# Design review: a two-helix minibinder against an actinobacterial SRPBCC family protein

The target is an SRPBCC family protein from Actinomycetota; the sequence modelled may be one domain of it. The binder is a 65-residue minibinder that meets it with two helices. Every structure and outcome below is computed, and none has been tested at the bench.

Target sequence: MIGMAKQPGDPADVVSIRIDAPPEKVWHLVSDLARMGRYSPENRGGWWIKGKPGEAGSWFQGFNRHRWVPWLTHAKVVESRRPYVFAFDVLESRARWTYRLEADGEATVVTETREITKRPPLPSRVISDSGVIGKDRDELMTSGMRATLEAMKAELEA

Starting binder sequence: MARERFAAVSSELFRALIDRYDRGELDEEALIAEGSAMTAGMMSTNLEEQIARMRRKLRELRAAQ

Here is the predicted structure of the unmutated complex.
């Protein structure tokens, strides 16, 4: 069964993990988009291009590649409330990513959320995996989101 | 290398467009259009031509100030 592409108002993709590190330590990682990109095998780097790095209103340009297909992303930080909330909008996908950190004793519960905030353009940023329009996309998305959180956990607890 | 130069120019151009967007002189669709053009340019067989395109546009934006 082929599902429909996610639209504004659809339920967000949500993944949570508990990391044995205090919120400040976790926040320094999630608020650094260049470092967060290292948990994606497709990321090739990126730069803060406007504003004060990591603060609301700042912009980050990411460089990505999967096999032969490169693409650029442009993210605007929309919320940065240290050490509890870091959120940014990715221009190309019309998606808002939110990292919410909640203290749990000496540890942190990290909730990673992705939601579509505006109708996105055609999915040109994806290398034409057009055979999978919406059907398993939610599972692929949350699997990738969980992999990112697990990599962060491994690094922060080492 | 051409990849590094492409990255630098694309960053500089997009920053200039964001500046205009922040002043209300461009809408969000214009930012997305250039972002898409940059991504398409990365797939081009002639990266130098894409760098030249972006440099021309940057000069035009700066000349219009």
């Amino acid at each position: 069964m082929i599902g429909m592409a996610k639209q504004p108002g659809d339920p967000a993709d949500v993944v949570s993990i508990r990391i044995d590190a205090p919120p400040e330590k976790v926040w320094h990682l999630v608020s650094d988009l260049a470092r967060m990109g290292r948990y994606s095998p497709e990321n090739r780097g990126g730069w803060w291009i406007k504003g004060k790095p990591g603060e609301a209103g700042s912009w980050f340009q990411g460089f990505n590649r999967h096999r032969w297909v490169p693409w650029l992303t442009h993210a605007k930080v929309v919320e940065s409330r240290r050490p509890y909330v870091f959120a940014f909008d990715v221009l190309e996908s019309r998606a808002r990513w939110t990292y919410r950190l909640e203290a749990d004793g000496e540890a942190t519960v990290v909730t990673e959320t992705r939601e579509i905030t505006k109708r996105p353009p055609l999915p040109s940023r994806v290398i034409s995996d057009s055979g999978v329009i919406g059907k398993d996309r939610d599972e692929l998305m949350t699997s990738g989101m969980r992999a990112t959180l697990e990599a962060m956990k491994a690094e922060l607890e080492a | 290398m051409a990849r590094e130069r492409f990255a630098a120019v694309s960053s500089e151009l997009f920053r200039a467009l964001i500046d205009r967007y922040d002043r209300g002189e461009l809408d969000e669709e214009a930012l997305i259009a250039e972002g898409s053009a940059m991504t398409a340019g990365m797939m081009s067989t002639n990266l130098e031509e894409q760098i030249a395109r972006m440099r021309r546009k940057l000069r035009e934006l700066r000349a219009a100030q």

The site is mostly a strand surface on the target, rich in aromatic and apolar side chains: W47, I49, W59, F63, V69, P70, W71 and L72, with H74 nearby and L91 on a loop. Basic residues are scattered around it, namely K50, R65, K76, R94 and K118.

In the starting model, binder helix 1 laid A7, S11, F14 and I18 along W47, I49, W59 and F63, while D19 and D22 formed salt bridges with K50. Helix 2 placed M38, T39, M42 and M43 over the P70 to L72 stretch, and E28 paired with R94 and K118. Each round below tested one or two replacements on the current lead, which at first was this starting design.

## Round 1: A7K + S10D

A7K + S10D, both on helix 1, was predicted to bind worse than the current lead, so the starting design stayed in place. A7 had rested on the target's W47 and F63; K7 kept only a faint touch on W47. S10 had lightly met Q61, F63 and L72, and D10 held no steady contact. The pose also shifted: F6 gained W47 and D22 gained W59, but F14 lost L91 and I18 lost K50. A likely reason is that charged side chains suit this aromatic patch poorly, though the pair cannot be separated.

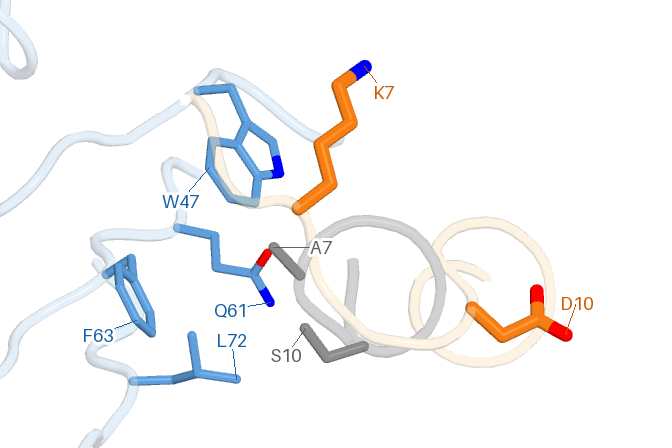
Close-up of A7K + S10D, with the old side chains in gray, the new ones in orange and target residues W47, Q61, F63 and L72 in blue. The close-ups each come from a single predicted structure, whose polar contacts are dashed; the description keeps to bonds found in a majority of the models.

## Round 2: A7L

A7L was predicted to improve binding, and it became the current lead. The position is the same helix 1 site facing W47 and F63, and L7 lay against both, as alanine had. The one loss was the contact between S11 and W47. Leucine is larger than alanine and still apolar, so it probably covers more of the two aromatic rings.

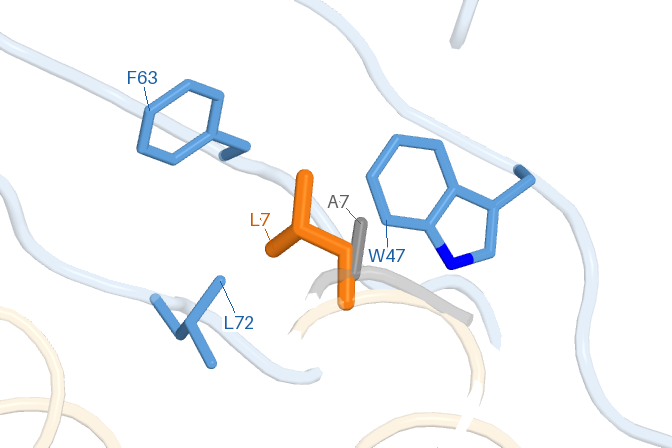
Close-up of A7L beside target residues W47, F63 and L72.

## Round 3: T39F

T39F scored below the current lead and was dropped. T39 sits on helix 2, where it touched the target's W71 and its side chain hydrogen-bonded to the backbone of L72. F39 kept W71 and added V69, but phenylalanine cannot make that hydrogen bond. The lost polar link may have cost more than the added apolar contact returned.

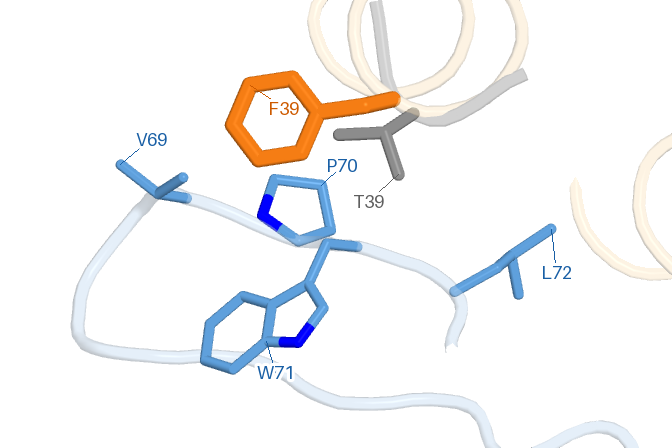
Close-up of T39F beside target residues V69, P70, W71 and L72.

## Round 4: R3F + M42E

With R3F + M42E, the modelled interface deteriorated sharply, and the A7L design remained the lead. On helix 1, R3 had lain on F63 with the like-charged R65 close by; F3 kept F63 and removed that clash of charge. On helix 2, M42 had covered F63, P70 and L72, whereas E42 had no steady contact at all. F14 also lost I49 and L91. Placing a charged carboxylate where an apolar side chain had met apolar residues is a plausible cause, but the round does not isolate M42E from R3F.

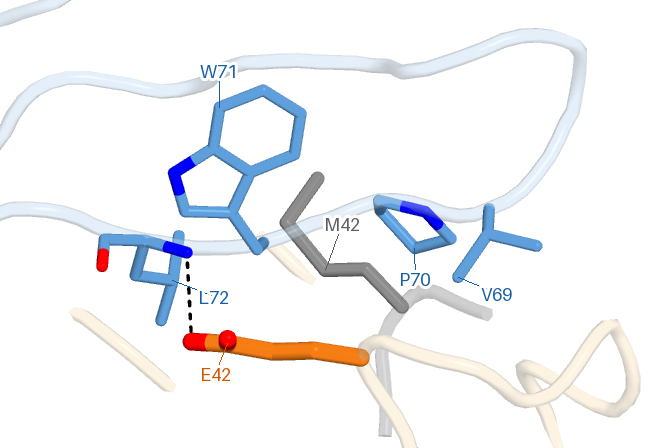
Close-up of M42E beside target residues V69, P70, W71 and L72, with the old binder laid onto the new pose.

## Round 5: D22M + E28F

D22M + E28F underperformed the current lead in silico by a wide margin and was not carried forward. In the lead, D22 on helix 1 bridged to K50, while E28 on helix 2 bridged to R94 and K118 and also rested on L91. The model could not place the variant with any confidence, so its new contacts cannot be read. Both replacements removed a negative charge facing basic target residues, which may be why the pose was lost; how the cost divides between them is unknown.

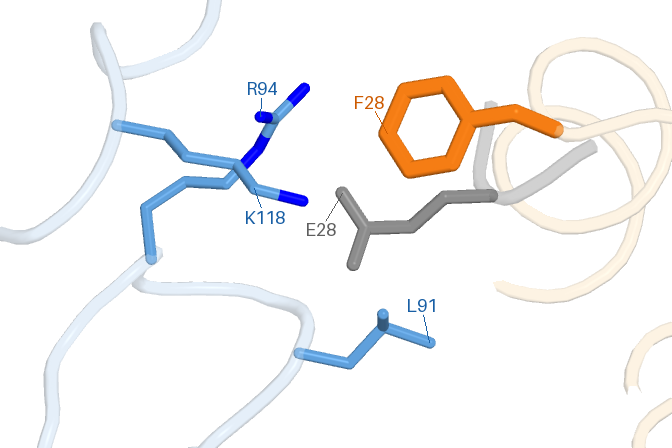
Close-up of E28F beside target residues L91, R94 and K118, with the variant laid onto the earlier design's pose.

## Round 6: D22E

D22E was predicted to bind about as well as the current lead, which was kept. Aspartate's salt bridge with K50 gave way to a hydrogen bond between E22 and W59. The acid was preserved but its side chain grew longer, and one polar contact seems to have roughly made up for the other.

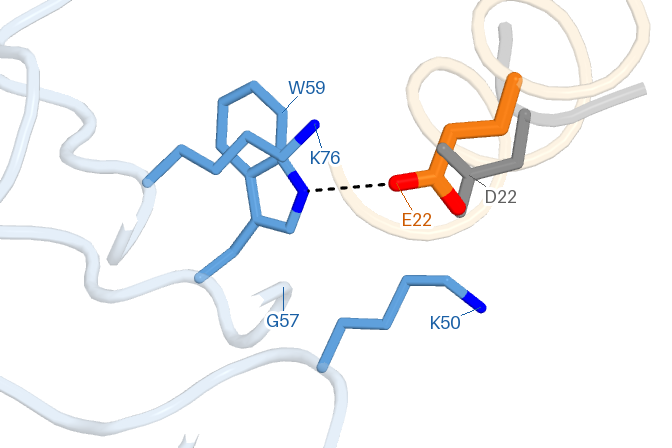
Close-up of D22E beside target residues K50, G57, W59 and K76.

## Round 7: F6D

F6D was predicted to impair binding severely, and the lead did not change. F6, near the start of helix 1, had only grazed L72, and D6 made no steady contact. Losses appeared elsewhere: S10 lost its hydrogen bond to Q61, F14 lost I49, and T39 lost its bond to the L72 backbone. So slight a direct contact does not explain so large a drop.

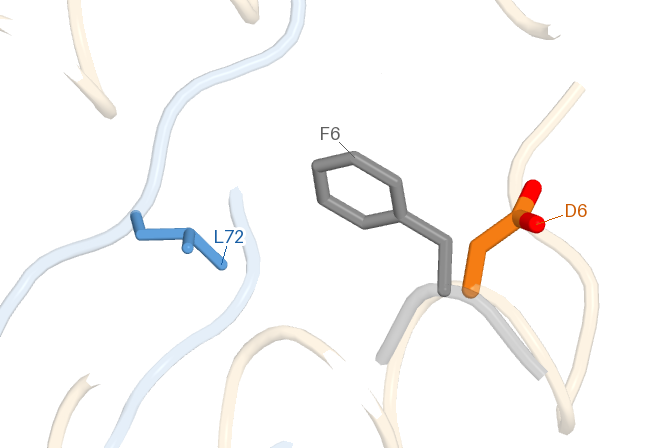
Close-up of F6D beside target residue L72.

## Round 8: F14K

F14K scored far below the current lead and was set aside. F14 sits mid-helix 1, where it lay against I49, H74 and L91; K14 kept only H74. L7 also came away from F63, and S10 lost its hydrogen bond to Q61. D22 gained a hydrogen bond to W59 and a salt bridge with K76, evidently without making up the difference. Lysine's charge is probably a poor substitute for an aromatic ring beside I49 and L91.

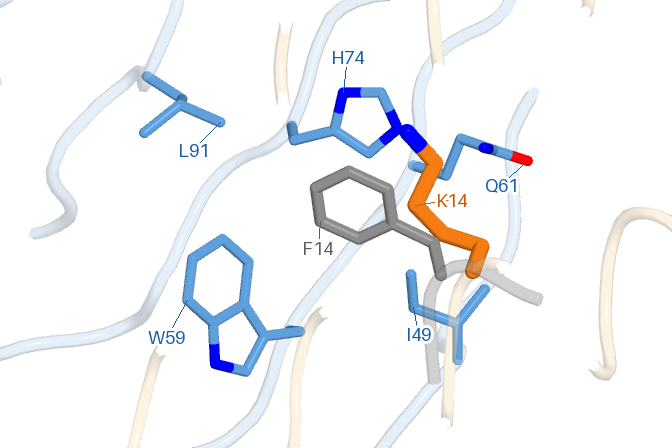
Close-up of F14K beside target residues I49, W59, Q61, H74 and L91.

## Round 9: I18L + M42L

I18L + M42L came out level with the current lead in the predictions, so the lead stood. On helix 1, L18 held the same I49, K50 and W59 as isoleucine and added a hydrogen bond from its own backbone to K50. On helix 2, L42 kept F63, P70 and L72 and reached W71 as well. Against that, F14 lost L91 and E29 lost its salt bridge with R94. Both replacements swapped one apolar side chain for another, which fits the small net effect.

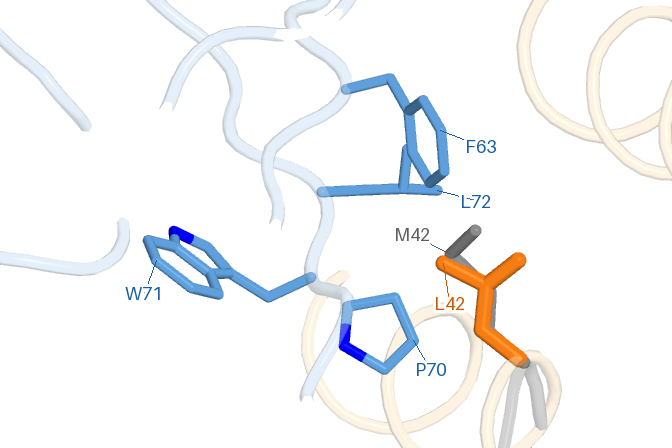
Close-up of M42L beside target residues F63, P70, W71 and L72.

## Round 10: S11L

S11L was predicted to bind much worse than the current lead and went no further. S11, on helix 1, had brushed W47, I49 and Q61. L11 made firmer contact with I49, and R15 gained a side-chain hydrogen bond to the backbone of I49, yet L7 lost both W47 and F63. The bulkier leucine may have displaced its neighbour from the aromatic patch.

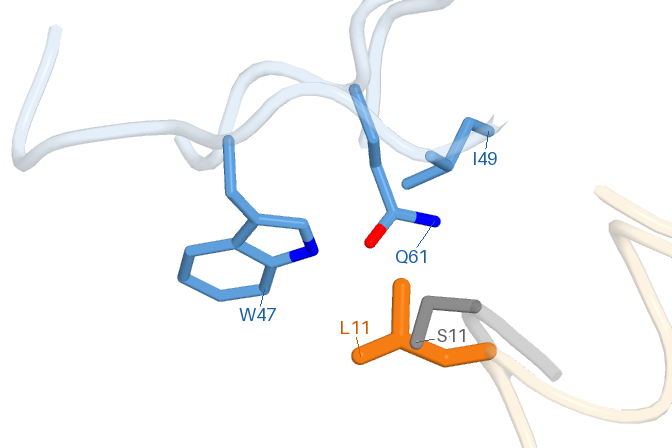
Close-up of S11L beside target residues W47, I49 and Q61.

## Round 11: R15F + I18L

R15F + I18L, both on helix 1, was predicted to impair binding, and the A7L design stayed the lead. R15 had lightly touched I49 and K50; F15 lay more fully on K50 alone. L18 kept all of isoleucine's contacts. Elsewhere, L7 lost F63, F14 lost L91 and E29 lost R94. I18L had been part of a neutral pair in round 9, which points suspicion at R15F without proving it.

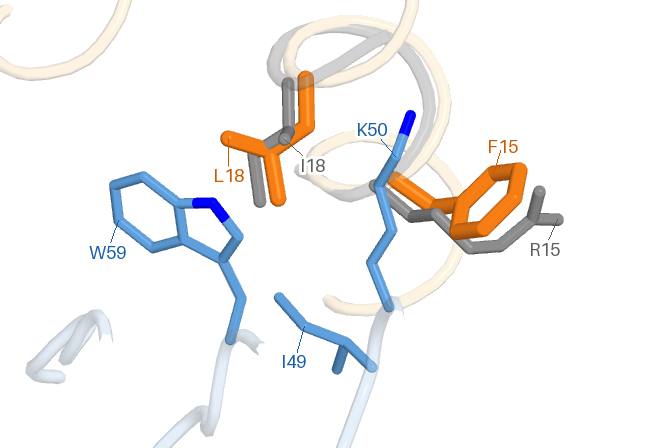
Close-up of R15F + I18L beside target residues I49, K50 and W59.

## Round 12: M42V

M42V, tried alone, made the modelled interface much worse, and the lead was retained. Methionine had covered F63, P70 and L72 from helix 2; V42 held only P70. F14 lost I49 and L91, and M38 lost L72, while F6 gained L72. Valine is apolar but shorter, so it probably could not reach the rest of the patch.

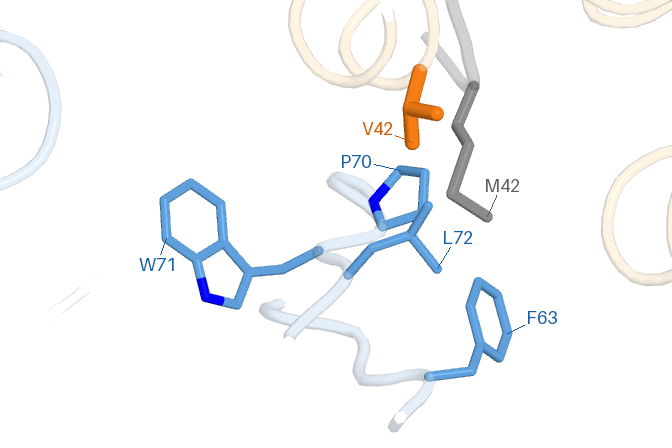
Close-up of M42V beside target residues F63, P70, W71 and L72.

## Round 13: S10Y

S10Y was predicted to bind worse than the current lead, which therefore held. S10 had hydrogen-bonded to Q61 from helix 1; Y10 gave that up and lay on L72 instead. D22 picked up W59 and K76, but L7 lost W47, F14 lost I49 and I18 lost K50. Tyrosine's bulk may have disturbed the neighbouring contacts.

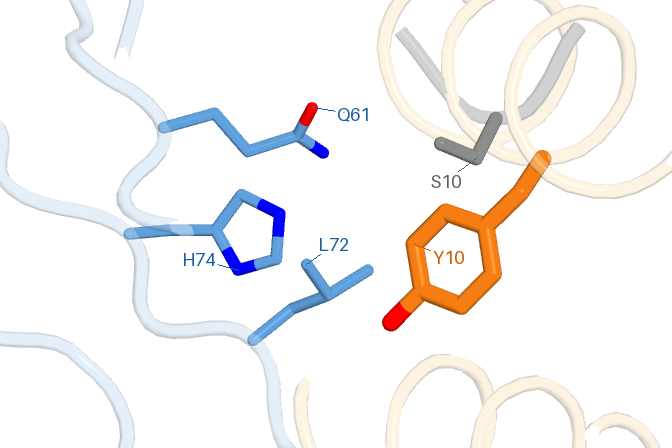
Close-up of S10Y beside target residues Q61, L72 and H74.

## Round 14: E28D

E28D fell far below the current lead in the predictions and was not adopted. On helix 2, D28 kept the salt bridges with R94 and K118 but lost the contact with L91. S10 also lost Q61, and F14 lost I49. Aspartate carries the same charge on a shorter side chain, so reach appears to matter here as well as charge.

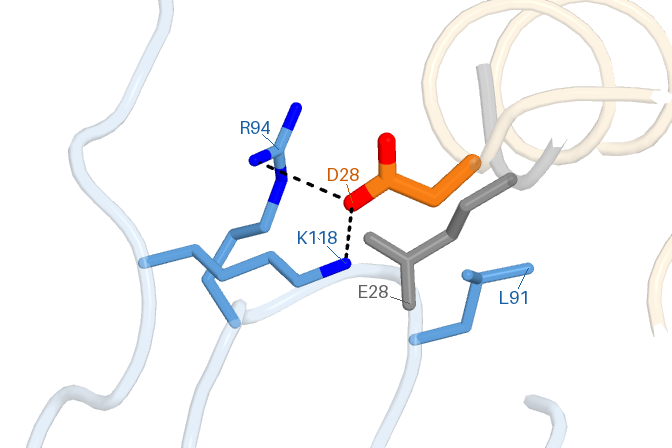
Close-up of E28D beside target residues L91, R94 and K118.

## Round 15: I32Q + M42L

I32Q + M42L outperformed the current lead in silico and replaced it. Both positions are on helix 2. I32 had rested on L91 and R94; Q32 kept both and added P121. L42 again covered F63, P70, L72 and W71, and F14 gained W59. A polar, uncharged glutamine may suit the mixed surroundings of L91 and R94. M42L had been in a neutral pair before, but neither replacement was tested alone, so the gain belongs to the pair.

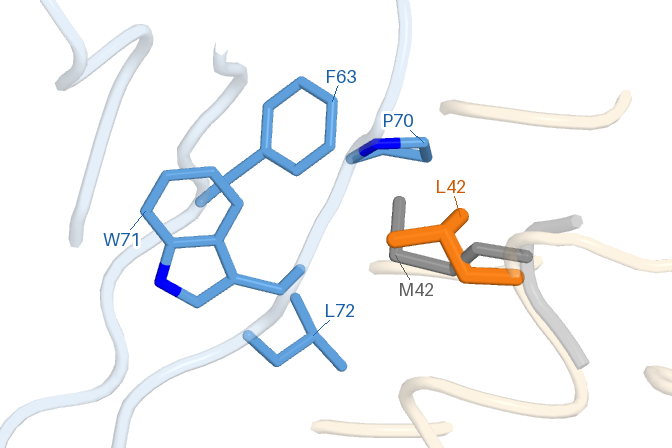
Close-up of M42L beside target residues F63, P70, W71 and L72.

## Round 16: D19M + M38L

D19M + M38L was predicted to bind about as well as the new lead and did not displace it. On helix 1, M19 still lay against K50 but lost aspartate's salt bridge. On helix 2, L38 exchanged a firm contact with L72 for faint ones with Q61, L72 and H74. These changes are modest, though the pair could conceal opposing effects.

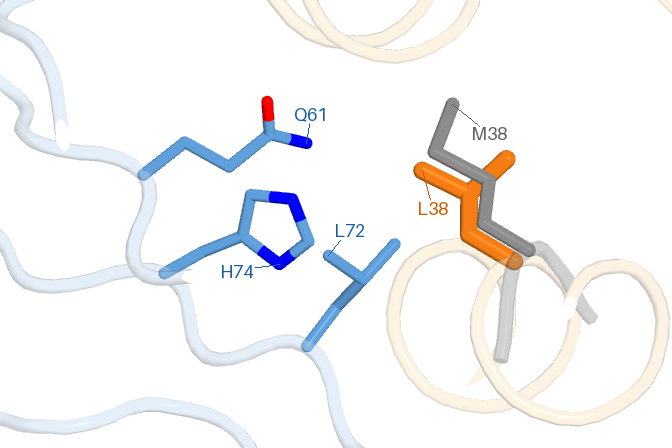
Close-up of M38L beside target residues Q61, L72 and H74.

## The resulting design

The overall best is the round 15 design, which carries A7L, I32Q and M42L. It is predicted to bind far better than the starting design, and its modelled interface is confident.

Final binder sequence: MARERFLAVSSELFRALIDRYDRGELDEEALQAEGSAMTAGLMSTNLEEQIARMRRKLRELRAAQ

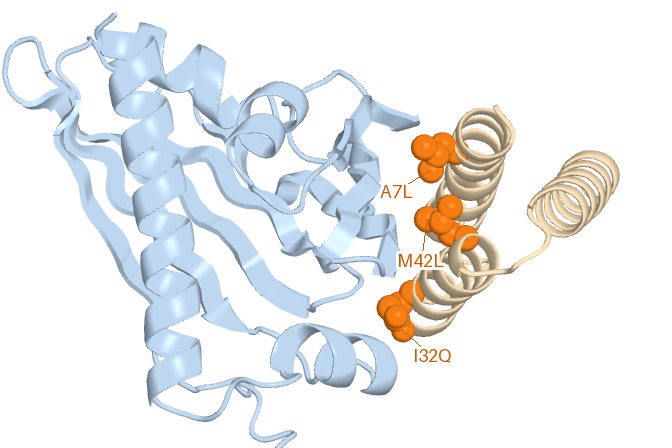
The whole final complex, with the target in pale blue, the binder in pale orange and the side chains that differ from the start as orange spheres.

## What this target wants from a binder

The predictions favor an apolar core on both helices. On helix 1, position 7 should carry a leucine-sized apolar side chain against W47 and F63, and position 14 an aromatic one over I49, W59 and H74; lysine at 14 was heavily penalized. Position 18 appears to accept isoleucine or leucine, though leucine was only tried in pairs. On helix 2, position 42 needs a long apolar side chain, leucine or methionine, to span F63, P70 and L72. Valine there was predicted to be far too little, and glutamate belonged to a pair that did badly.

Around that core, the predictions favor acids facing the target's basic residues. Position 28 wants glutamate, with the length to touch L91 as well as the charge to meet R94 and K118. Position 22 took aspartate or glutamate equally well. The salt bridge from D19 to K50 looks less critical, but its loss was seen only alongside M38L.

Small polar residues also earn their place: serine at 10 and 11, and threonine at 39, where it bonds to the L72 backbone. Larger replacements at all three were predicted to hurt. Glutamine at 32 is promising, but unproven apart from M42L. Phenylalanine at 6 is best left alone, even though its contacts do not show why.